# Fitting a minibinder to a cobalamin B12-binding domain-containing protein

A tryptophan, with its broad double ring, stands at one end of a leucine-rich stretch of helix in the target, a cobalamin B12-binding domain-containing protein from Actinomycetes. A helical minibinder of 94 residues was modelled against this surface.

Target sequence, possibly a single domain of the protein: MNVYETGGTRPTALLAGPPSDAHTWNLLYLQLLMTELGWQVSNLGPCTPVRLLVAESARCAPDLVVISTVNGHGYHEGLTLIRSLRREAHLRDTPIVVGGKLGIDGPDDGSRLKRLRDAGYDDVFDGDGQVPRFQVLLDSLRHHARRQASPAPAVR

Starting binder: MPFHKEFIRKFFKGAAERREAAKILAEFEENSPPEDRELMEKALKILDAEAEGKSLEEAIAAQGVTRREFRIFLKSKGGRTLARVMDIVARSNQ

Here is the predicted structure of the unmutated complex.
């Protein structure tokens, strides 16, 4: 029996590329990975306007928002984006993460990672080497969501 | 005619972009074993079906592969090759 197909509701995620990023391959990969790990993913696609991301998160109340960008503008655009998102009451406590090619994993730029987290990202995944750590986050969040979900109790 | 030529004609508007994409896919075809070429062709058909409005799950299933197999492909040499092709599409949208 597949554990991911039994018990409680599946956790949900919004997945999006920021407004300036037209790349789709990174989103496709993440959608497949997250789905394999038991997440129900709504992939909003590349070039997602901030207003669309805000509206969709209000409509579906996701357990996680994932921003992925590989076009080289991700640090500055990521800062602008998270500030807008955290102004929304429905997103104050929602986990929001950003990843891809952000250009902040060099030895002399730990300050950019700190600025992104201080601005409101719960985690930051810069570079292809971060995929295993992203999987750990997904498993942790899915595990917490399953403990909070109440499947119909067995008649005892 | 191999499906990658049809994919290029459909997904690219300019002659220069088509030539660049065709060169990349032809090099992969020339330098890869038959199994990898078959999987690349399935991947191209998955993307084509999705562009025509099929869900990703429907498109993958129609090619007789699982989500896991397709995800693993995306990180393989074939998937990296496809990523280079799709970068050309992203540039053409700017």
């Amino acid at each position: 029996m597949n554990v991911y197909e039994t018990g409680g509701t599946r956790p949900t995620a919004l997945l999006a590329g920021p407004p300036s990023d037209a790349h789709t391959w990174n989103l496709l990969y993440l959608q497949l990975l997250m789905t394999e790990l038991g997440w129900q993913v709504s992939n909003l696609g590349p070039c997602t306007p901030v207003r669309l991301l805000v509206a969709e998160s209000a409509r579906c109340a996701p357990d996680l928002v994932v921003i992925s960008t590989v076009n080289g503008h991700g640090y500055h655009e990521g800062l602008t984006l998270i500030r807008s998102l955290r102004r929304e009451a429905h997103l104050r406590d929602t986990p929001i993460v950003v990843g891809g090619k952000l250009g902040i994993d060099g030895p002399d730029d730990g300050s950019r990672l700190k600025r992104l987290r201080d601005a409101g990202y719960d985690d930051v995944f810069d570079g292809d080497g971060q995929v295993p750590r992203f999987q750990v986050l997904l498993d942790s969040l899915r595990h917490h969501a399953r403990r909070q979900a109440s499947p119909a109790p067995a008649v005892r | 005619m191999p499906f990658h030529k049809e994919f290029i004609r459909k997904f690219f508007k300019g002659a220069a972009e088509r030539r660049e994409a065709a060169k990349i896919l032809a090099e992969f075809e020339e330098n890869s074993p038959p199994e990898d070429r078959e999987l690349m062709e399935k991947a191209l058909k998955i993307l084509d079906a999705e562009a025509e409005g099929k869900s990703l799950e429907e498109a993958i299933a129609a090619q007789g592969v699982t989500r896991r197999e397709f995800r693993i492909f995306l990180k393989s040499k074939g998937g990296r090759t496809l990523a280079r092709v799709m970068d050309i599409v992203a540039r053409s949208n700017q």

All structures and changes in binding described here were predicted, and none was measured. In each round a script mutated the template, meaning the best design so far, and the variant was compared with it. Mutated positions always belong to the binder, and the residues they touch belong to the target.

## Round 1: arginine 67 to glutamate

Arg67, in the binder's fifth helix, lay against the target's Leu32 and Thr35. With glutamate there, computed binding went down sharply, and the mutation was discarded. The variant could not be placed with confidence. A negative charge probably suited neither the nonpolar Leu32 nor the nearby target Glu36.

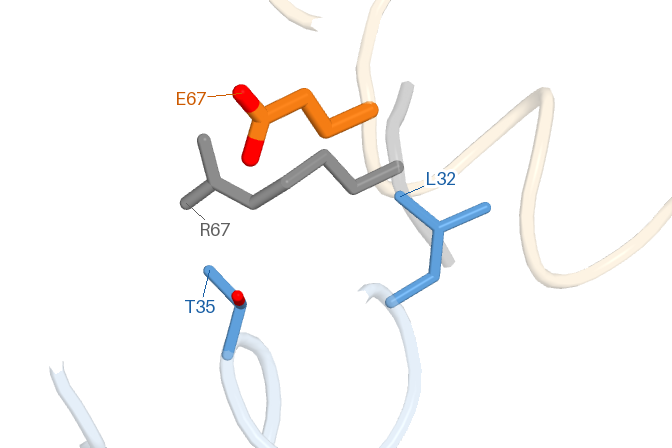
Arginine 67 to glutamate beside target Leu32 and Thr35, with the old side chain gray, the new one orange and target residues blue. Here and below, any dashes link polar atoms that lie close in one sampled model; the text goes by what most predictions agree on, which may be fewer bonds.

## Round 2: leucine 74 to valine

Further along that helix, Leu74 rested on the target's Leu28 and Tyr29. Predicted affinity fell with valine, so leucine stayed. No reliable pose emerged. Valine is shorter and less comfortable in a helix, and may have failed to reach these partners.

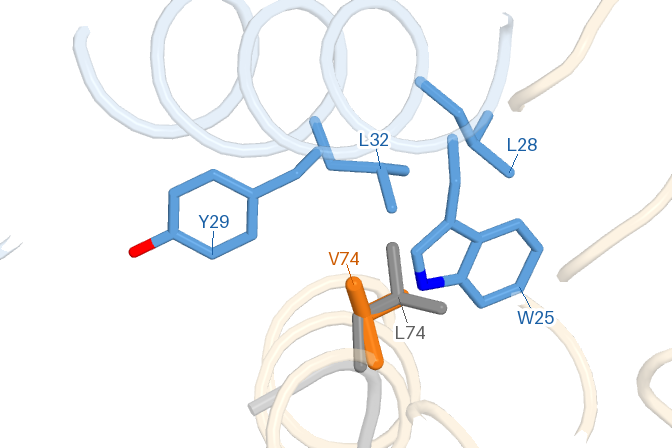
Leucine 74 to valine near target Trp25, Leu28, Tyr29 and Leu32.

## Round 3: arginine 71 to tyrosine, leucine 74 to isoleucine, lysine 75 to isoleucine

Arg71 lay across the target's Tyr29, Leu32 and Leu33 and formed a salt bridge with Glu36. Leu74 touched Leu28 and Tyr29, and Lys75 also met Tyr29. Replacing all three brought a steep fall in predicted affinity, and the template stood. The pose was uncertain. Losing the salt bridge plausibly hurt, but no single mutation could be blamed.

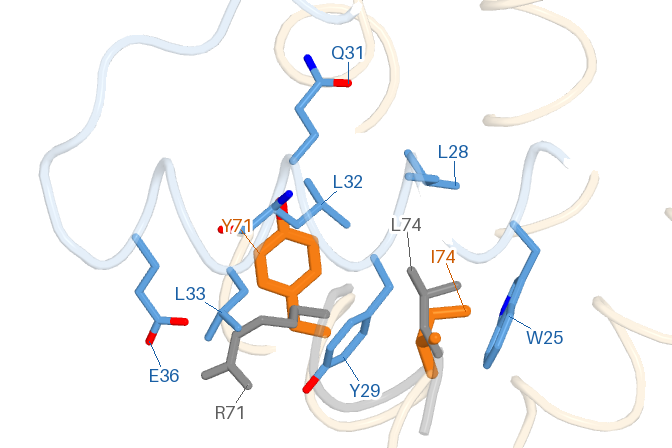
Arginine 71 to tyrosine and leucine 74 to isoleucine, laid onto the template's pose near target Leu28, Tyr29, Leu32 and Glu36.

## Round 4: leucine 56 to isoleucine, alanine 83 to glycine, alanine 90 to valine

Leu56, in the fourth helix, touched the target's Leu28, Gln31 and Leu32. In the sixth, Ala83 met Trp25 and Ala90 met the loop residue Ala22. Computed binding went up greatly, and this variant became the template.

Ile56 kept only Leu28, Val90 stayed on Ala22, and Gly83 just grazed Trp25, while the binder's Leu47 and Met86 now packed against the tryptophan. Removing a methyl group may have let the ring settle among these larger side chains, though this round alone could not apportion the credit.

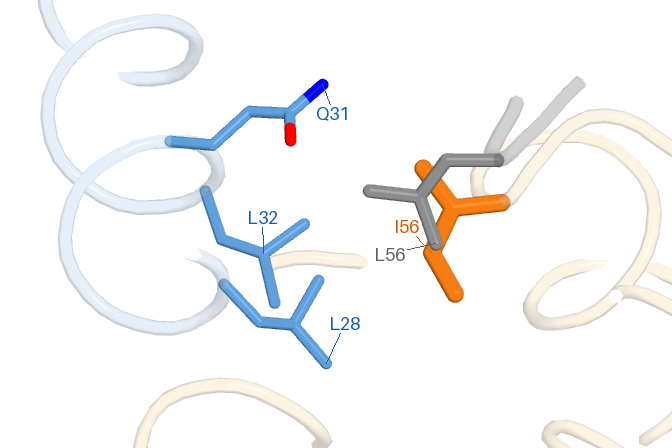
Leucine 56 to isoleucine beside target Leu28, Gln31 and Leu32.

## Round 5: valine 90 to alanine

Val90 sat against the target's Ala22. Restoring alanine left predicted affinity essentially unchanged, and valine was retained. Alanine made the same contact, suggesting that the previous gain came mainly from position 56, position 83 or both.

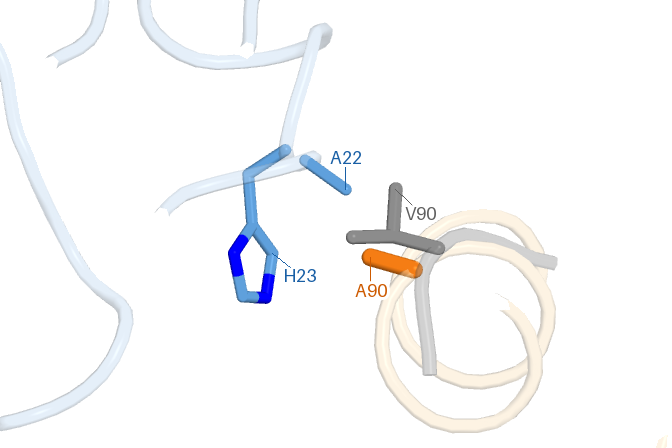
Valine 90 to alanine near target Ala22 and His23, with the old binder laid onto the new pose.

## Round 6: leucine 74 to glycine

In this template Leu74 touched the target's Trp25 as well as Leu28 and Tyr29. Glycine sent computed binding far down and was rejected. No trustworthy pose remained. Removing the side chain probably left a hollow amid the nonpolar contacts and loosened the helix.

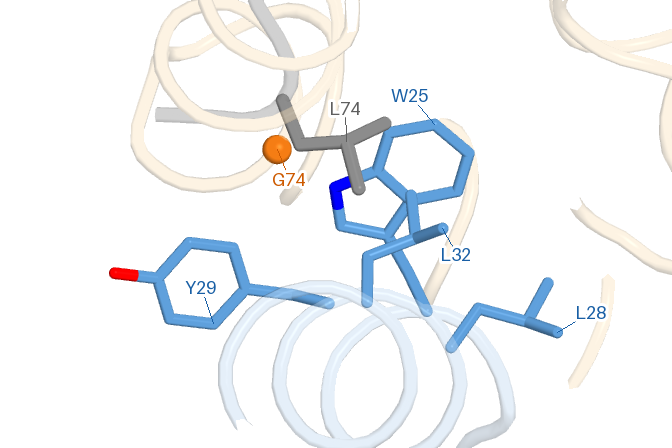
Leucine 74 to glycine facing target Trp25, Leu28, Tyr29 and Leu32.

## Round 7: leucine 47 to glutamine, glycine 83 to leucine, glutamine 94 to lysine

Leu47, in the third helix, packed on the target's Trp25, which Gly83 only brushed. The terminal Gln94 lightly touched Ala22 and Cys47. Predicted affinity fell heavily, and none of the mutations was kept. The complex could not be modelled confidently. Added polarity at 47 or bulk at 83 could each have disturbed the tryptophan's seat.

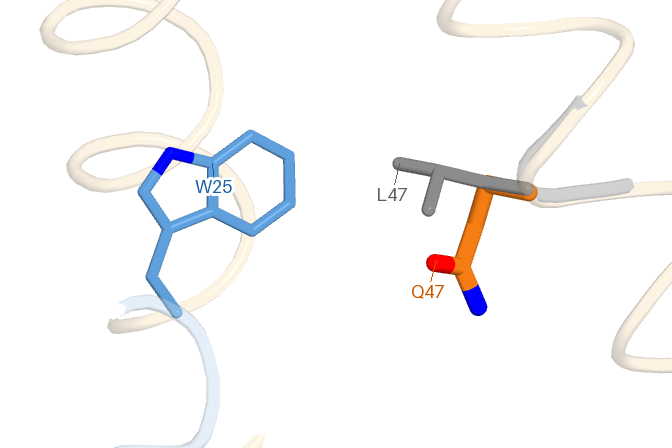
Leucine 47 to glutamine beside target Trp25, with the variant laid onto the template's pose.

## Round 8: arginine 67 to lysine

Arg67 now lay along the target's Leu32, Thr35 and Glu36. When lysine took its place, computed binding went down, leaving the template as it was. Lys67 held no stable contact, although the binder's Val90 picked up the target's His23. Positive charge alone was apparently not enough, and arginine may have served chiefly through packing.

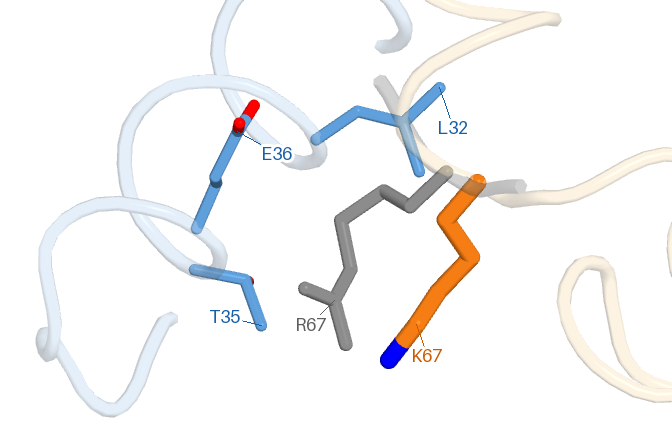
Arginine 67 to lysine near target Leu32, Thr35 and Glu36.

## Round 9: glutamate 57 to leucine, leucine 82 to phenylalanine, valine 90 to threonine

Glu57 skimmed the target's Leu32 and Thr35, Leu82 packed on Trp25, and Val90 touched Ala22. A large fall in predicted affinity followed, and the set was dropped.

Leu57 grazed Leu32 and Thr90 kept Ala22, but Phe82 found no lasting partner. The binder's Leu47 also lost Trp25, and its Arg67 lost Leu32 and Glu36. The bulkier ring may have upset packing around the tryptophan, but it was not tested alone.

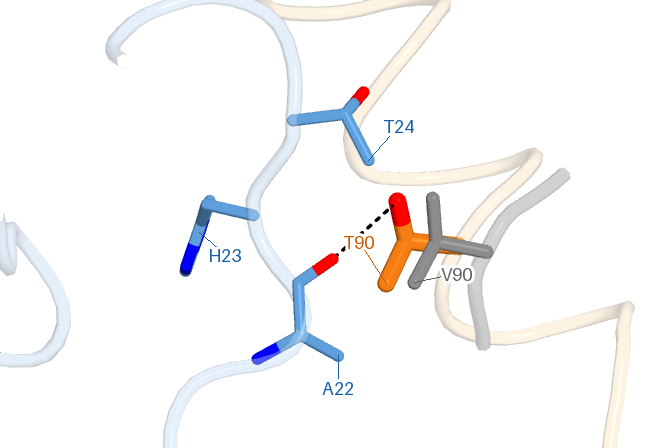
Valine 90 to threonine near target Ala22, His23 and Thr24.

## Round 10: arginine 67 to isoleucine

Arg67, still against the target's Leu32, Thr35 and Glu36, was exchanged for a branched hydrocarbon. Predicted affinity rose, and the variant became the new template. Ile67 packed on Leu32 and Glu36, while the binder's Glu57 settled against Thr35. Together with the glutamate and lysine results, this suggested that the position valued nonpolar packing above charge.

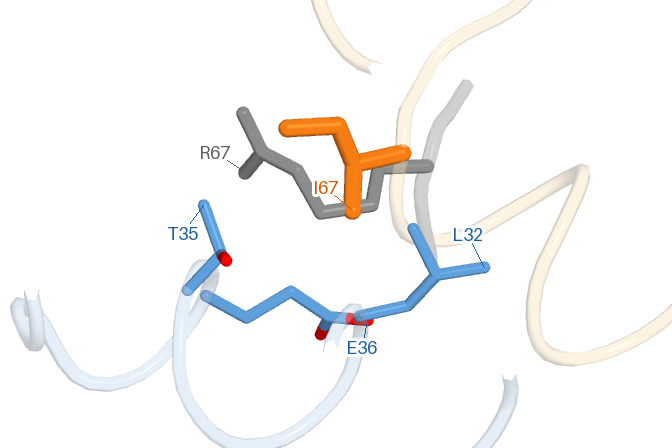
Arginine 67 to isoleucine beside target Leu32, Thr35 and Glu36.

## Round 11: phenylalanine 70 to methionine

Phe70, in the fifth helix, bridged the target's Leu28 and Leu32. Computed binding went down steeply with methionine, so phenylalanine remained. Met70 reached only Leu32, and the binder's Arg71 lost a hydrogen bond to the target's Tyr29. New contacts from binder Ile56 to Leu32 and binder Asp87 to His23 did not compensate. A flexible chain probably could not replace the broad, rigid ring.

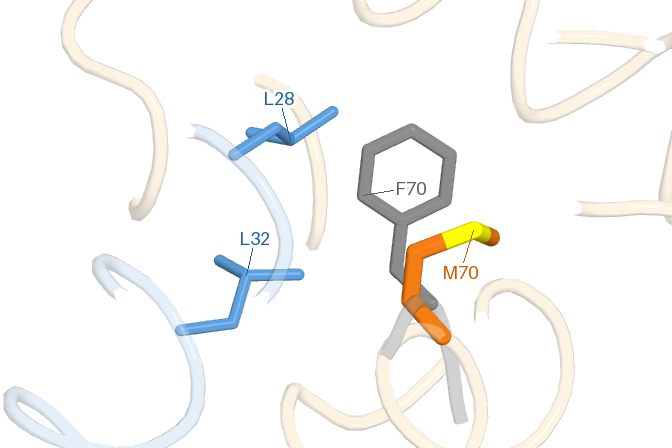
Phenylalanine 70 to methionine facing target Leu28 and Leu32.

## Round 12: lysine 75 to asparagine

Lys75 leaned on the target's Tyr29 and formed a salt bridge with Asp128. Asparagine made little difference to predicted affinity and was not adopted. It kept Tyr29 but lost the bridge, which seemed to be worth little, as is common for ion pairs open to water.

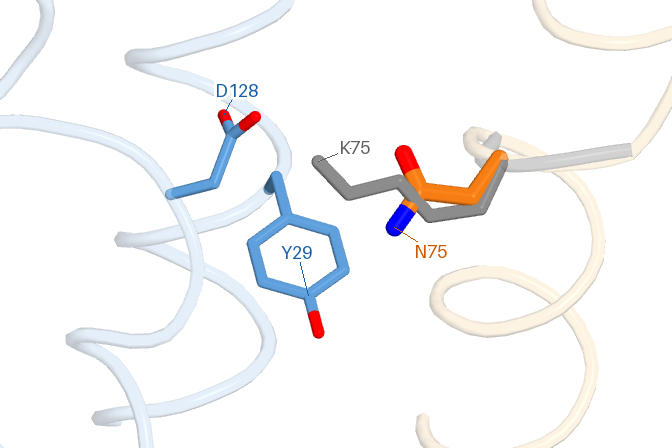
Lysine 75 to asparagine near target Tyr29 and Asp128.

## Round 13: glycine 83 to alanine

Gly83 made only glancing contact with the target's Trp25. With the original alanine back, computed binding went down, and glycine was kept. Ala83 did pack on the ring, but its methyl group probably occupied space the tryptophan needed. This isolated glycine as a likely contributor to the gain in round 4.

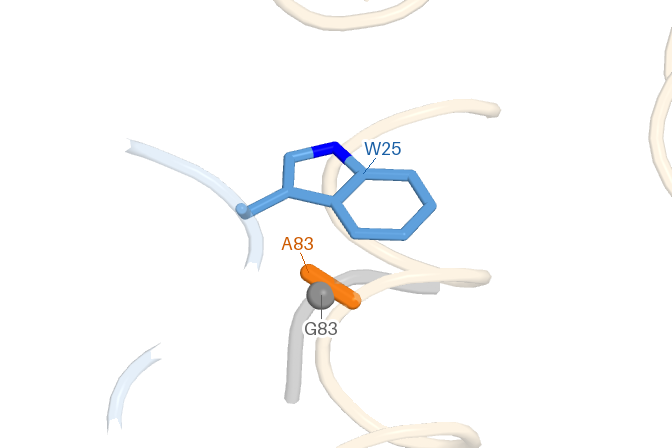
Glycine 83 to alanine beside target Trp25.

## Round 14: leucine 74 to glutamine

Leu74 sat among the target's Trp25, Leu28 and Tyr29. Predicted affinity fell on the switch to glutamine, which was not carried forward.

Gln74 touched Trp25 and Tyr29 and formed a hydrogen bond to the Trp25 backbone, but lost Leu28. The binder's Ile56 and Ile60 gained Leu32, and its Phe70 gained Trp25. These additions presumably could not repay the cost of placing an amide in nonpolar surroundings.

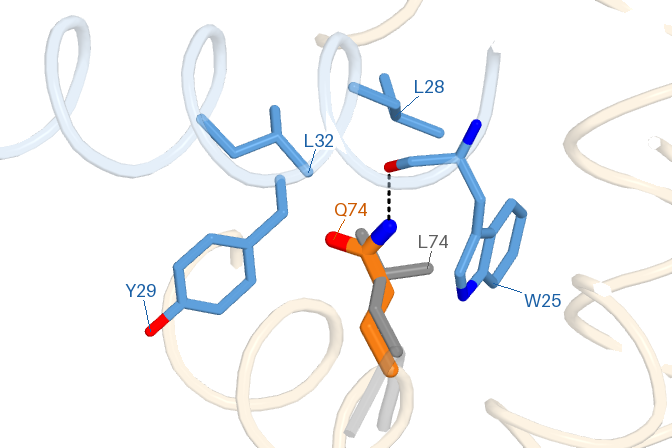
Leucine 74 to glutamine among target Trp25, Leu28, Tyr29 and Leu32.

## Round 15: leucine 47 to methionine

Leu47 packed against the target's Trp25. Computed binding held about level with methionine, and the template kept leucine. Met47 touched both Trp25 and Leu28, and the binder's Ile56 reached Leu32. Either nonpolar chain seemed adequate here, with no evident reward for the extra contacts.

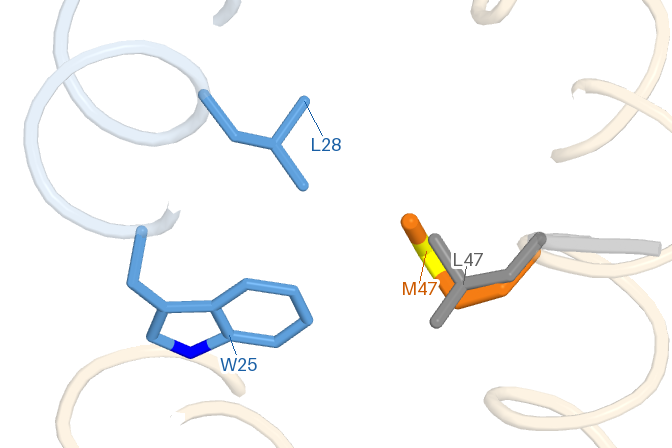
Leucine 47 to methionine near target Trp25 and Leu28.

## Round 16: isoleucine 67 to threonine, leucine 74 to tryptophan, glycine 83 to phenylalanine

Ile67 touched the target's Leu32 and Glu36, Leu74 met Trp25, Leu28 and Tyr29, and Gly83 skirted Trp25. Together the mutations drove computed binding far down, and all were discarded. No dependable pose was found. The large rings probably crowded the target's tryptophan, and threonine may have weakened the packing on Leu32, but their effects could not be separated.

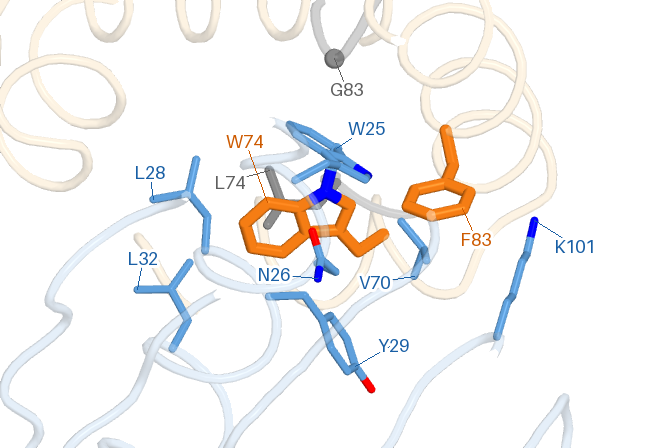
Leucine 74 to tryptophan and glycine 83 to phenylalanine around target Trp25, Leu28, Tyr29 and Leu32.

## Round 17: isoleucine 56 to tyrosine, glycine 83 to isoleucine, valine 90 to tyrosine

Ile56 rested on the target's Leu28, Gly83 brushed Trp25, and Val90 met Ala22. Predicted affinity fell markedly, so the template was unchanged.

Tyr56 kept Leu28 and Ile83 packed on Trp25, while Tyr90 only grazed Thr24 and Trp25. The binder's Leu74 lost Trp25 and Tyr29, and its Gly79 lost a backbone hydrogen bond to Trp25. Bulk at 83 may have displaced the ring, although either tyrosine could have contributed.

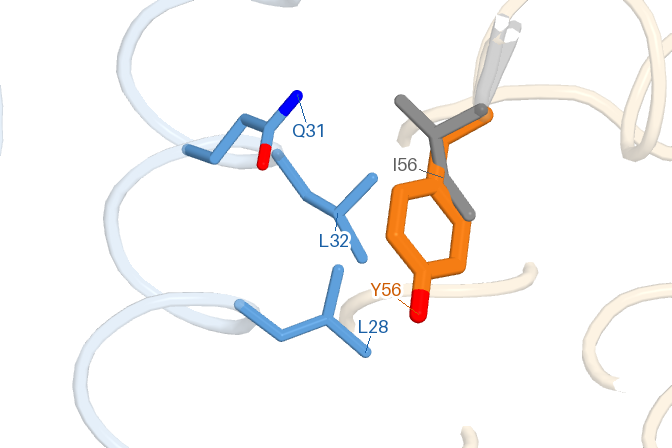
Isoleucine 56 to tyrosine near target Leu28, Gln31 and Leu32.

## What the target wanted from a binder

The best design came from round 10 and carried four mutations: leucine 56 to isoleucine, arginine 67 to isoleucine, alanine 83 to glycine and alanine 90 to valine. Its interface was confidently modelled, and its predicted affinity was far above that of the starting binder.

Final binder: MPFHKEFIRKFFKGAAERREAAKILAEFEENSPPEDRELMEKALKILDAEAEGKSIEEAIAAQGVTIREFRIFLKSKGGRTLGRVMDIVVRSNQ

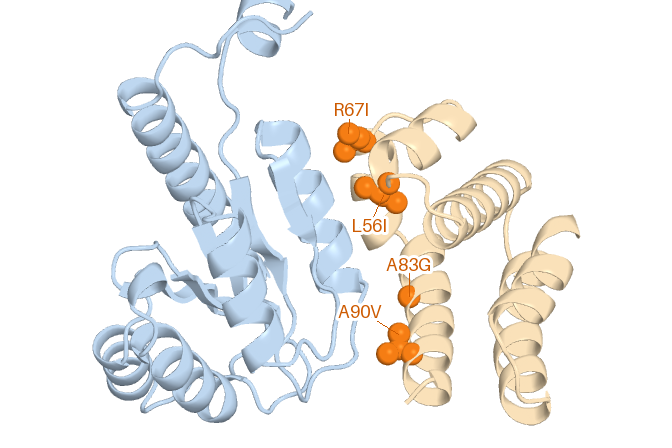
The final complex, with the target pale blue, the binder pale orange and side chains that differ from the start shown as orange spheres.

The predictions favored a roomy, nonpolar seat for the target's Trp25. The binder lined it with Leu47, Leu74, Leu82 and Met86, offered a backbone hydrogen bond from Gly79, and left space at Gly83. Even alanine at 83 lowered computed binding, and larger residues there appeared only in variants that fared much worse.

Along the target's Leu28, Tyr29 and Leu32, the predictions favored well-fitted hydrophobic side chains from the binder: leucine at 74, an aromatic ring at 70 and isoleucine at 67. Ile56 added packing on Leu28, and Arg71 linked Tyr29 with Glu36, though neither was tested alone. The binder tolerated methionine at 47, asparagine at 75 and alanine at 90.

The changes to avoid, by these predictions, were shrinking position 74 or making it polar, removing the ring at 70, placing a charge at 67, and filling the space at 83 beside the target's tryptophan.